The target is a helix-turn-helix type 11 domain-containing protein from a Candidatus Lokiarchaeota archaeon, and the sequence used may represent one domain of it. Its binding site is largely helical, with a few loop residues, and is addressed here by an antibody Fv.

Target sequence: MSNIEIKQIILEFLKRSYPKDFSVQEVANETKFHRNTVSVYLKVMVAEKKVLITRKIGKANLYSFLKL

Starting heavy and light chains: VH: QVQLVQSGPEVKKPGTSMKISCKASGFTLTDVFIQWVRQARGQRLEWIGWINLNTGSTNYAQKFQERVTITRDMSTSTAYMELSSLRSEDTAVYYCAAEIGGGKGIAYWGQGTLVTVSS VL: DIQMTQSPSSLSASVGDRVTITCRASQSIYSRLNWYQQKPGRAPKLLIYAASNLQSGVPSRFSGSGSGTDFTLTISSLQPEDFATYYCQQDLRNPTTFGQGTKLEIK

Co-folded model of the target and the binder:
Amino acid sequence: MSNIEIKQIILEFLKRSYPKDFSVQEVANETKFHRNTVSVYLKVMVAEKKVLITRKIGKANLYSFLKL
Amino acid sequence: QVQLVQSGPEVKKPGTSMKISCKASGFTLTDVFIQWVRQARGQRLEWIGWINLNTGSTNYAQKFQERVTITRDMSTSTAYMELSSLRSEDTAVYYCAAEIGGGKGIAYWGQGTLVTVSS
Amino acid sequence: DIQMTQSPSSLSASVGDRVTITCRASQSIYSRLNWYQQKPGRAPKLLIYAASNLQSGVPSRFSGSGSGTDFTLTISSLQPEDFATYYCQQDLRNPTTFGQGTKLEIK
Repeated sequence: MSNIEIKQIILEFLKRSYPKDFSVQEVANETKFHRNTVSVYLKVMVAEKKVLITRKIGKANLYSFLKL
Repeated sequence: QVQLVQSGPEVKKPGTSMKISCKASGFTLTDVFIQWVRQARGQRLEWIGWINLNTGSTNYAQKFQERVTITRDMSTSTAYMELSSLRSEDTAVYYCAAEIGGGKGIAYWGQGTLVTVSS
Repeated sequence: DIQMTQSPSSLSASVGDRVTITCRASQSIYSRLNWYQQKPGRAPKLLIYAASNLQSGVPSRFSGSGSGTDFTLTISSLQPEDFATYYCQQDLRNPTTFGQGTKLEIK
């Protein structure tokens, strides 16, 4: 599966789940990707302003779709 | 040598519950999803839900949400699926199956458990 | 829910034939499509995952292609052990859903 498809699948999951936020592990469970892969793509999409870090619970960031 | 061994066949009356065990062996314990799928005679496969064996997180098909509970016991590497308020249309072969790593399909299947619901 | 429709529902073919089975999703599933073989009285066996990846231990005469909504499973040279029912499955969204199956009979 291509890097573009992986990114699109993660982003579409967050988009259809808006306004709910998720940890890396929760996204990995729902999208069926490795947590390390999900972590990398979430960081990229935060930098691209497609995804927002909404809050922090302990050491874990929670992520949601960034609605404009 | 990954193996999934299910509990034996059951005959149940309508309105009762059934609970199937699925003992997993031969896995490395990362990103293992135990899927539960059923198949009535001559019908397509129907997904019931999954449990992430490592985290305990579950996801259920909405059709079963009010009647199904999927659990696991990490000390015995066993998953359980309980279906309540049984009806005759719940008669099927029930499979547990393992997906190792996300997005790589369901590679390992238990032998199946026939559950017959009749009055 | 994403509906999966297979075509044909059944077919007969001779040993050595090239066989193609199709699967259509009701909406785009990218490449999140798996193929399974099931023989009577047995659990399904994974053949292809993520549309085109051959599962370990599956003969190379099996191949998969497609993306989006239209997918195919191809058996390049049919063998006697290939008679079975074949199912596609999308694993993009819960509930994961299966096609109705294609029964392949060997003449």

Numbering is sequential along each chain and follows no antibody scheme. One part of the target site comprises Met1 and the helical residues Glu5, Gln8, Ile9, Glu12, Phe13 and Arg16. The other runs from helical Gln25, Ala28, Asn29, Glu30 and Thr31 into a loop bearing Lys32, Phe33 and His34. At the start, the light chain mainly covers the former and the heavy chain the latter.

Each round mutates the best design so far, called the template. All structures and outcomes are computational predictions, and none has been confirmed by experiment.

## Round 1: heavy 33 and 102

Heavy F33Y/G102D is a far poorer predicted binder than the starting design. Originally, heavy Phe33 rests against target Asn29, while heavy Gly102 grazes target Lys32 and Phe33. The variant cannot be placed reliably on the target, so its contacts are unknown, and either the added hydroxyl or the new carboxylate could be responsible.

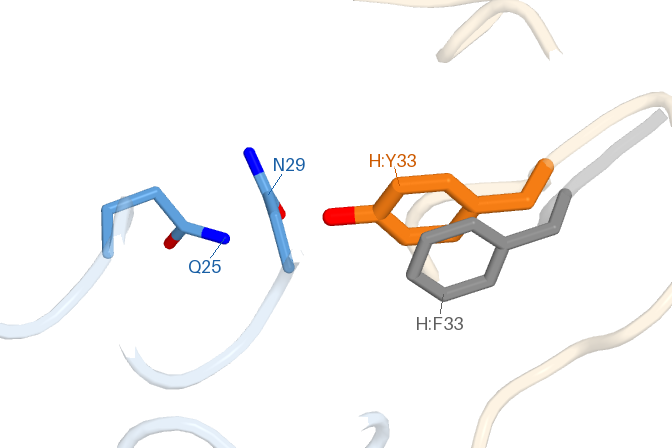
Heavy F33Y overlaid on the template pose near target Gln25 and Asn29, with the old side chain in gray, the new one in orange and target residues in blue. These views use one predicted model apiece and draw its polar contacts as dashes; the description keeps to bonds found in a majority of the models.

## Round 2: light 27

Light Q27Y leaves predicted binding essentially unchanged and is not retained. Gln27, in CDR-L1, has no consistent target contact, and tyrosine only brushes target Glu12. Elsewhere, heavy Thr55 loses its packing against target Gln25. The ring appears too peripheral to add much.

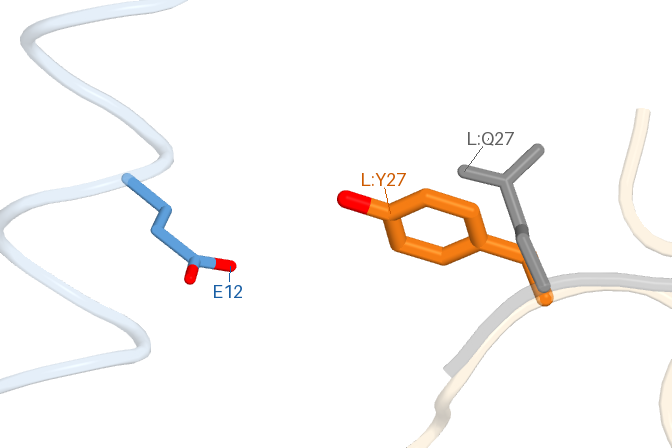
Light Q27Y beside target Glu12.

## Round 3: light 31 and 32

With light S31K/R32F, the Fv is a much poorer predicted binder. In the template, light Ser31 hydrogen-bonds to target Glu5, and light Arg32 lies against target Met1 and Ile9 while bonding to the backbone of Thr31. No dependable complex emerges for the variant. Phenylalanine cannot supply that backbone bond, although the lysine may also contribute to the loss.

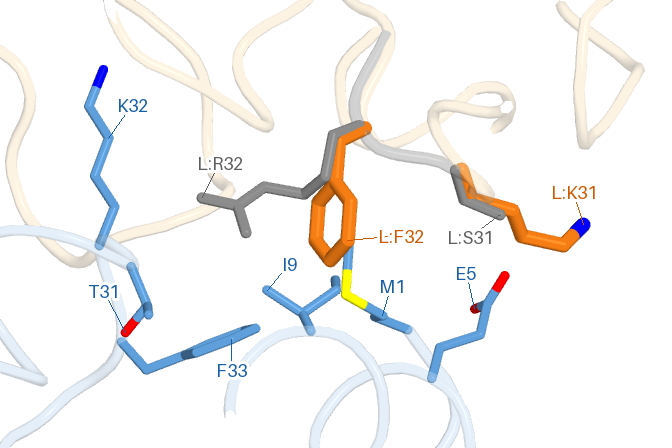
Light S31K/R32F overlaid on the template pose, with target Met1, Glu5, Ile9 and Thr31.

## Round 4: heavy 102 and light 94

Combining heavy G102N with light N94Y gives a far poorer predicted binder. Both original residues make only glancing contact, Gly102 with target Lys32 and Phe33, and Asn94 with target Glu30. The variant's binding mode is uncertain, and such faint contacts do not explain so large a decline.

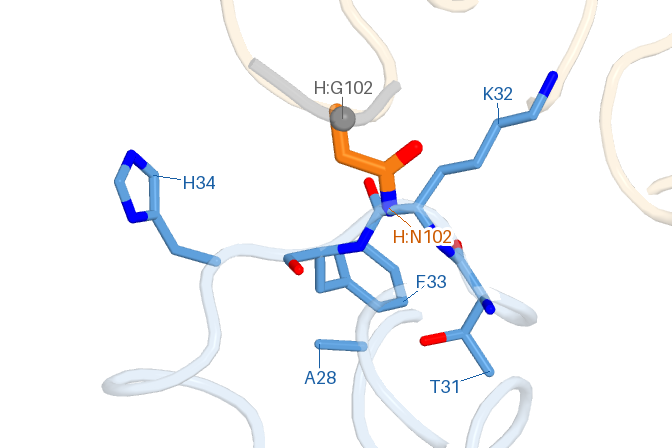
Heavy G102N on the template pose, near target Lys32, Phe33 and His34.

## Round 5: heavy 101, light 27 and 28

Heavy G101M with light Q27Y/S28T is a better predicted binder and becomes the template. Where Gly101 in CDR-H3 has no regular partner, methionine packs against target Ala28, Lys32, Phe33 and His34, with a backbone hydrogen bond to His34. Target Lys32 also gains packing from heavy Phe33 and a main-chain bond with heavy Gly102.

Light Tyr27 again only skims target Glu12, and light 28 makes no lasting contact before or after. Since Q27Y alone is neutral, methionine covering the target loop is the likeliest cause, though it is not tested separately.

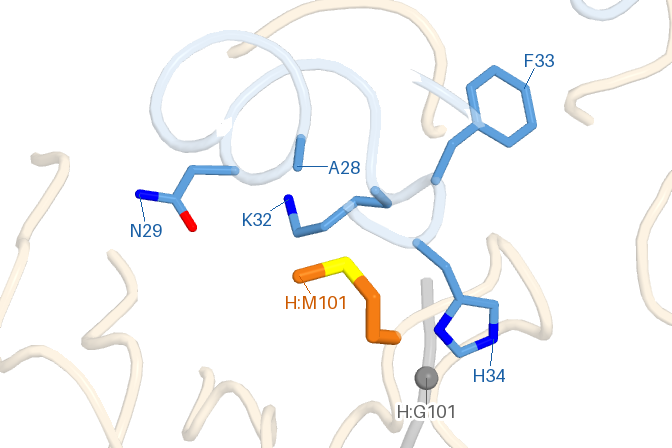
Heavy G101M among target Ala28, Asn29, Lys32, Phe33 and His34.

## Round 6: heavy 31 and 101, light 32

A much poorer predicted binder results from heavy D31N/M101Y with light R32D. Heavy Asp31 scarcely reaches target Gln25, but heavy Met101 covers the target loop and light Arg32 bonds to the target Thr31 backbone. The variant has no trustworthy pose. A rigid ring may fit the loop less well than flexible methionine, and aspartate lacks arginine's reach and hydrogen-bond donors.

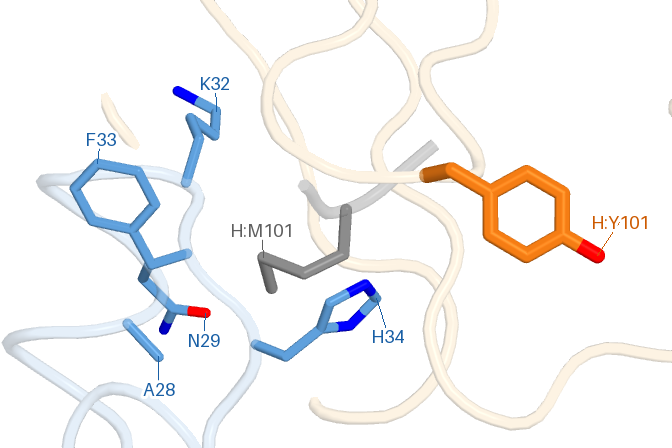
Heavy M101Y superimposed on the template pose, with target Ala28, Lys32, Phe33 and His34.

## Round 7: heavy 59, 101 and 102

Heavy N59H/M101S/G102Q is a far poorer predicted binder. The mutations replace Asn59, which hydrogen-bonds to target Glu30, shorten the side chain covering the target loop, and enlarge the glycine bonded to target Lys32. Any of these could matter, and no reliable structure is available to distinguish them.

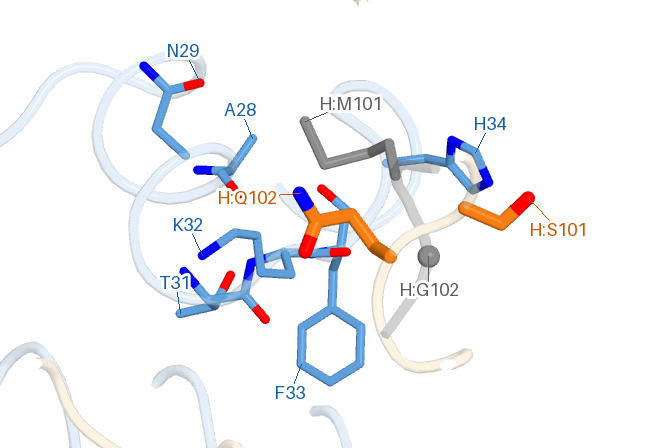
Heavy M101S/G102Q on the template pose, beside target Ala28, Lys32, Phe33 and His34.

## Round 8: light 32, 93 and 94

Light R32L/R93K/N94T yields a poorer predicted binder. Leu32 preserves the packing against target Met1 and Ile9 but loses the bond to Thr31. Lys93 still lies against target Arg16, without the salt bridge that Arg93 makes to target Glu12 in this template. Thr94 merely grazes target Glu30, to which Asn94 hydrogen-bonds, and heavy Gly103 loses its main-chain bond with target Lys32. Packing alone seems unable to make up for these polar contacts.

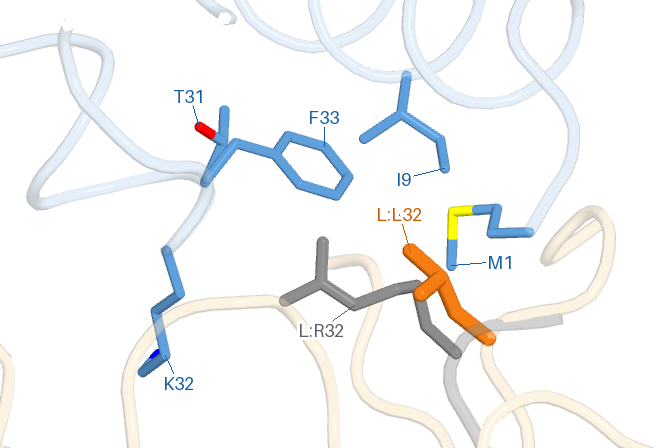
Light R32L with target Met1, Ile9 and Thr31.

## Round 9: light 92

The single mutation light L92G makes the Fv a far poorer predicted binder. Leu92, in CDR-L3, sits against target Ile9, and with glycine the complex is no longer well defined. Lost hydrophobic contact, a more flexible loop, or both could account for this.

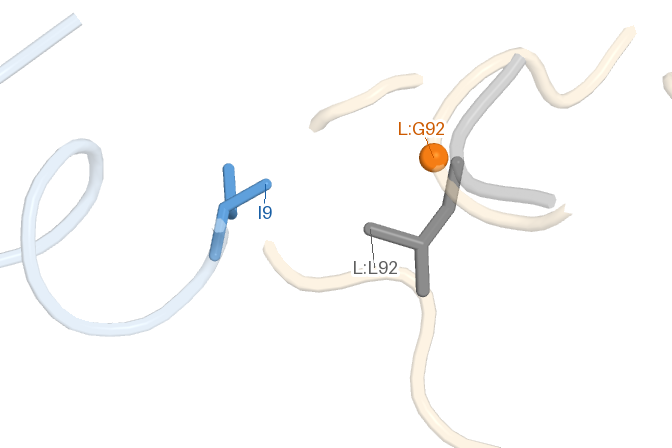
Light L92G overlaid on the template pose next to target Ile9.

## Round 10: light 30

Light Y30N is a poorer predicted binder than the template. Tyr30 spans target Glu5, Gln8 and Ile9, whereas asparagine packs only against Glu5. A small polar side chain apparently covers this helical face less effectively, particularly at hydrophobic Ile9.

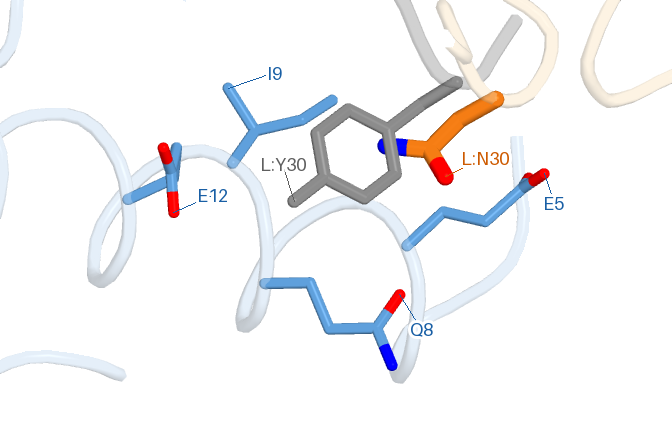
Light Y30N facing target Glu5, Gln8, Ile9 and Glu12.

## Round 11: heavy 50 and 102, light 93

Heavy W50F/G102N together with light R93I produces a much poorer predicted binder. In the template, heavy Trp50 leans on target Asn29, heavy Gly102 bonds to the target Lys32 backbone, and light Arg93 pairs with target Glu12. The new contacts cannot be assigned with confidence. Replacement of Gly102 again accompanies a large loss, suggesting a need for glycine's small size or backbone freedom, although other mutations are always present.

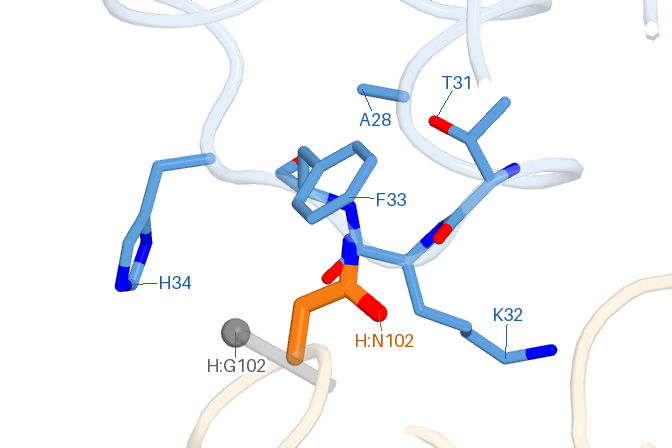
Heavy G102N superimposed on the template pose, with target Thr31, Lys32, Phe33 and His34.

## Round 12: light 30

Light Y30V gives a better predicted binder and is carried forward. Packing shifts from target Glu5, Gln8 and Ile9 to Gln8, Ile9 and Glu12. The gain comes even though heavy Met101 loses its bond to target His34 and light Arg32 its packing against target Met1. Comparison with asparagine suggests that nonpolar coverage of Gln8 and Ile9 matters more here than side-chain size.

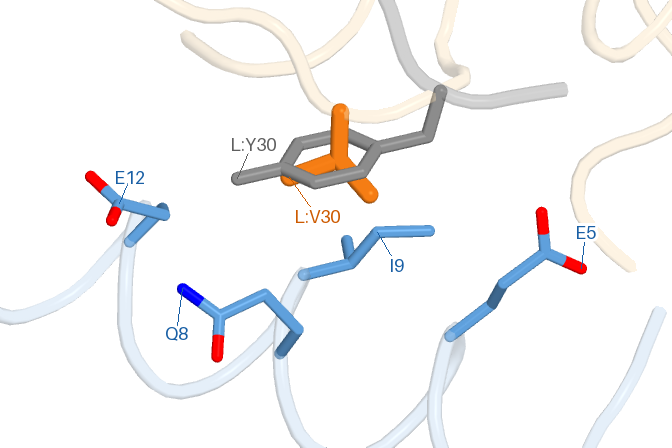
Light Y30V facing target Glu5, Gln8, Ile9 and Glu12.

## Round 13: heavy 57 and light 93

Pairing heavy S57A with light R93E makes a better predicted binder, and both mutations enter the template. Before the change, light Arg93 packs against target Phe13 and Arg16 and hydrogen-bonds to Ser17, but holds its positive charge close to that of Arg16. Glutamate forms a salt bridge with Arg16 instead. Light Ile2 also gains packing against target Arg16, as does heavy Trp50 against target Glu30.

Heavy 57 only brushes target Asn29 as either residue, so turning repulsion into attraction is the more plausible explanation.

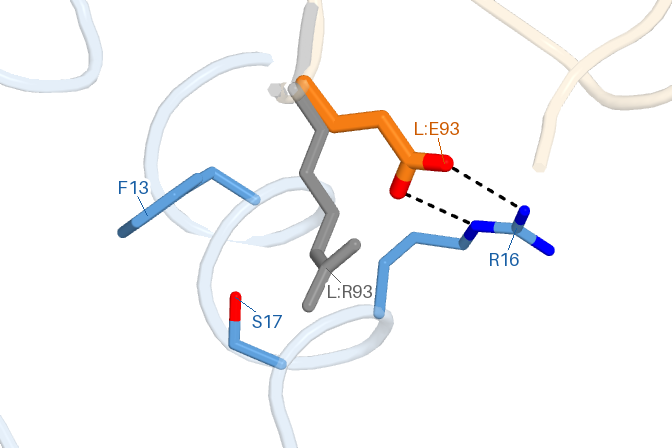
Light R93E with target Phe13, Arg16 and Ser17.

## Round 14: heavy 55, light 27 and 31

Heavy T55I with light Y27N/S31T is a better predicted binder and replaces the template. Heavy Ile55 packs against target Gln25, where threonine only grazes Asn29. Light Asn27 keeps tyrosine's packing against target Arg16 and trades a hydrogen bond to Glu12 for one to Arg16. Light Thr31 both bonds to and packs against target Glu5, which serine by now hardly reaches. All three mutations may contribute.

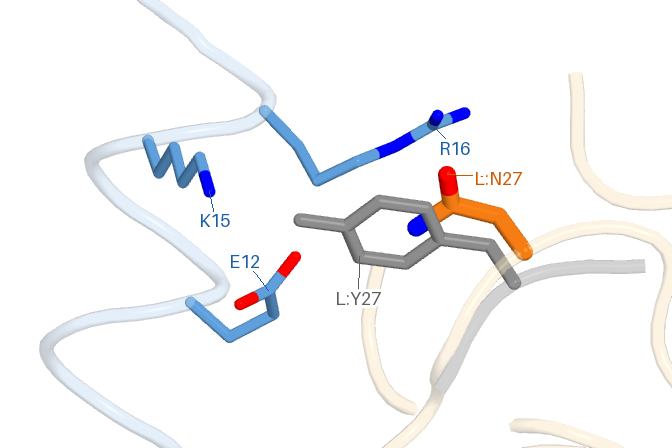
Light Y27N near target Glu12, Lys15 and Arg16.

## Round 15: light 32

On its own, light R32Y creates a far poorer predicted binder. Arg32 lies against target Ile9 and bonds to the Thr31 backbone, whereas the tyrosine variant adopts no convincing pose. This round isolates the position, and suggests that a long, flexible hydrogen-bond donor is needed, consistent with the earlier variants containing phenylalanine, aspartate or leucine there.

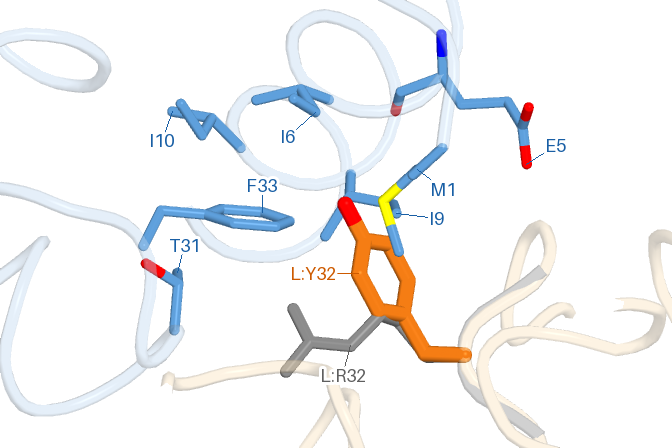
Light R32Y on the template pose, among target Met1, Glu5, Ile9, Thr31 and Phe33.

## Round 16: heavy 31 and 102, light 92

Heavy D31N/G102E plus light L92F is a much poorer predicted binder. Heavy Asn31 turns a faint contact with target His34 into packing and a hydrogen bond, and light Phe92 adds target Ile9 and Phe13 to leucine's current contact with Glu12. Heavy Glu102 also packs against target His34, but both heavy 102 and Gly103 lose their main-chain bonds with target Lys32.

The packing of heavy Trp50 against target Glu30 and the bond from light Asn27 to target Arg16 disappear too. The added side-chain contacts apparently cannot offset these losses.

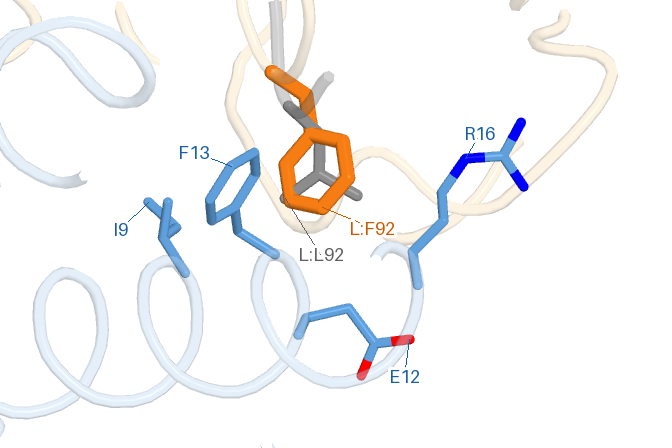
Light L92F with target Ile9, Glu12, Phe13 and Arg16.

## Round 17: heavy 33 and 59

Introducing heavy F33W/N59F gives a far poorer predicted binder. In the template, heavy Phe33 rests against target Asn29 and Lys32, and heavy Asn59 bonds to target Glu30. The variant's placement is unresolved. Tryptophan may crowd the interface and phenylalanine cannot keep the hydrogen bond, but the two effects are not separated.

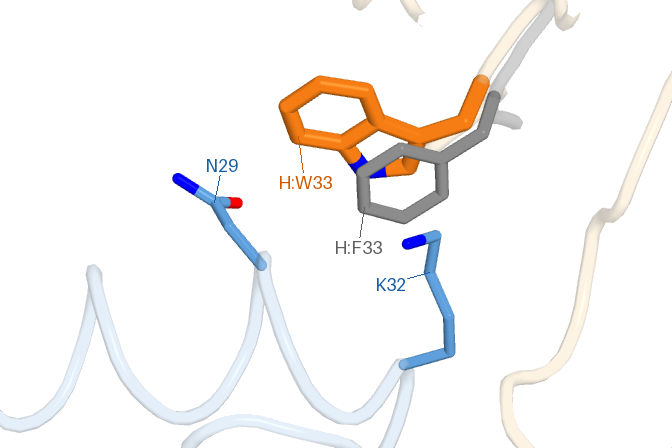
Heavy F33W overlaid on the template pose beside target Asn29 and Lys32.

## The resulting interface

The best design is that of round 14, a far better predicted binder than the starting Fv, with a confidently modelled interface. It carries heavy T55I/S57A/G101M and light Q27N/S28T/Y30V/S31T/R93E.

Final heavy and light chains: VH: QVQLVQSGPEVKKPGTSMKISCKASGFTLTDVFIQWVRQARGQRLEWIGWINLNIGATNYAQKFQERVTITRDMSTSTAYMELSSLRSEDTAVYYCAAEIMGGKGIAYWGQGTLVTVSS VL: DIQMTQSPSSLSASVGDRVTITCRASNTIVTRLNWYQQKPGRAPKLLIYAASNLQSGVPSRFSGSGSGTDFTLTISSLQPEDFATYYCQQDLENPTTFGQGTKLEIK

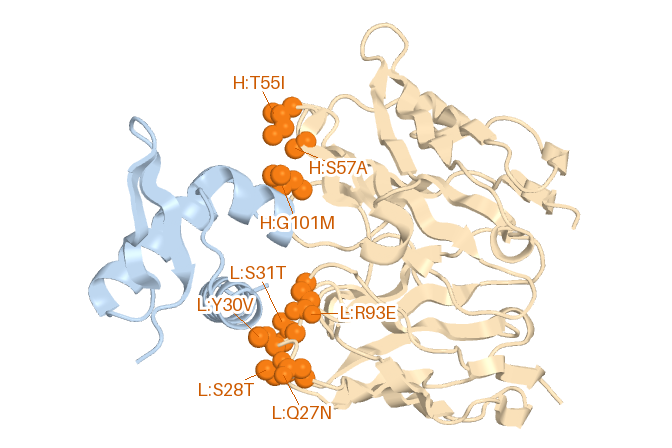
The final complex, with the target in pale blue, the binder in pale orange and side chains that differ from the start as orange spheres.

At the target's Lys32 to His34 loop, the predictions favor a flexible hydrophobic methionine at heavy 101, followed by glycines at 102 and 103 that bond to the Lys32 backbone. On the adjoining helix, they favor keeping aromatic heavy Phe33 and Trp50 against target Asn29, with hydrogen bonds from heavy Asn52 to Asn29 and from heavy Asn59 and light Asn94 to target Glu30. Heavy Ile55 adds packing at target Gln25.

Along the target's Glu5 to Arg16 helix, the favored light chain places aliphatic Val30 and Leu92 beside Arg32, which links target Ile9 to the Thr31 backbone. Polar residues flank this patch, with light Thr31 meeting target Glu5, and light Asn27 and acidic Glu93 meeting target Arg16.

Single mutations argue most directly against asparagine at light 30, tyrosine at light 32 and glycine at light 92. With less certainty, because the evidence comes from combined mutations, the predictions also disfavor replacing heavy Gly102, altering the aromatics against target Asn29, and placing a positive charge beside target Arg16.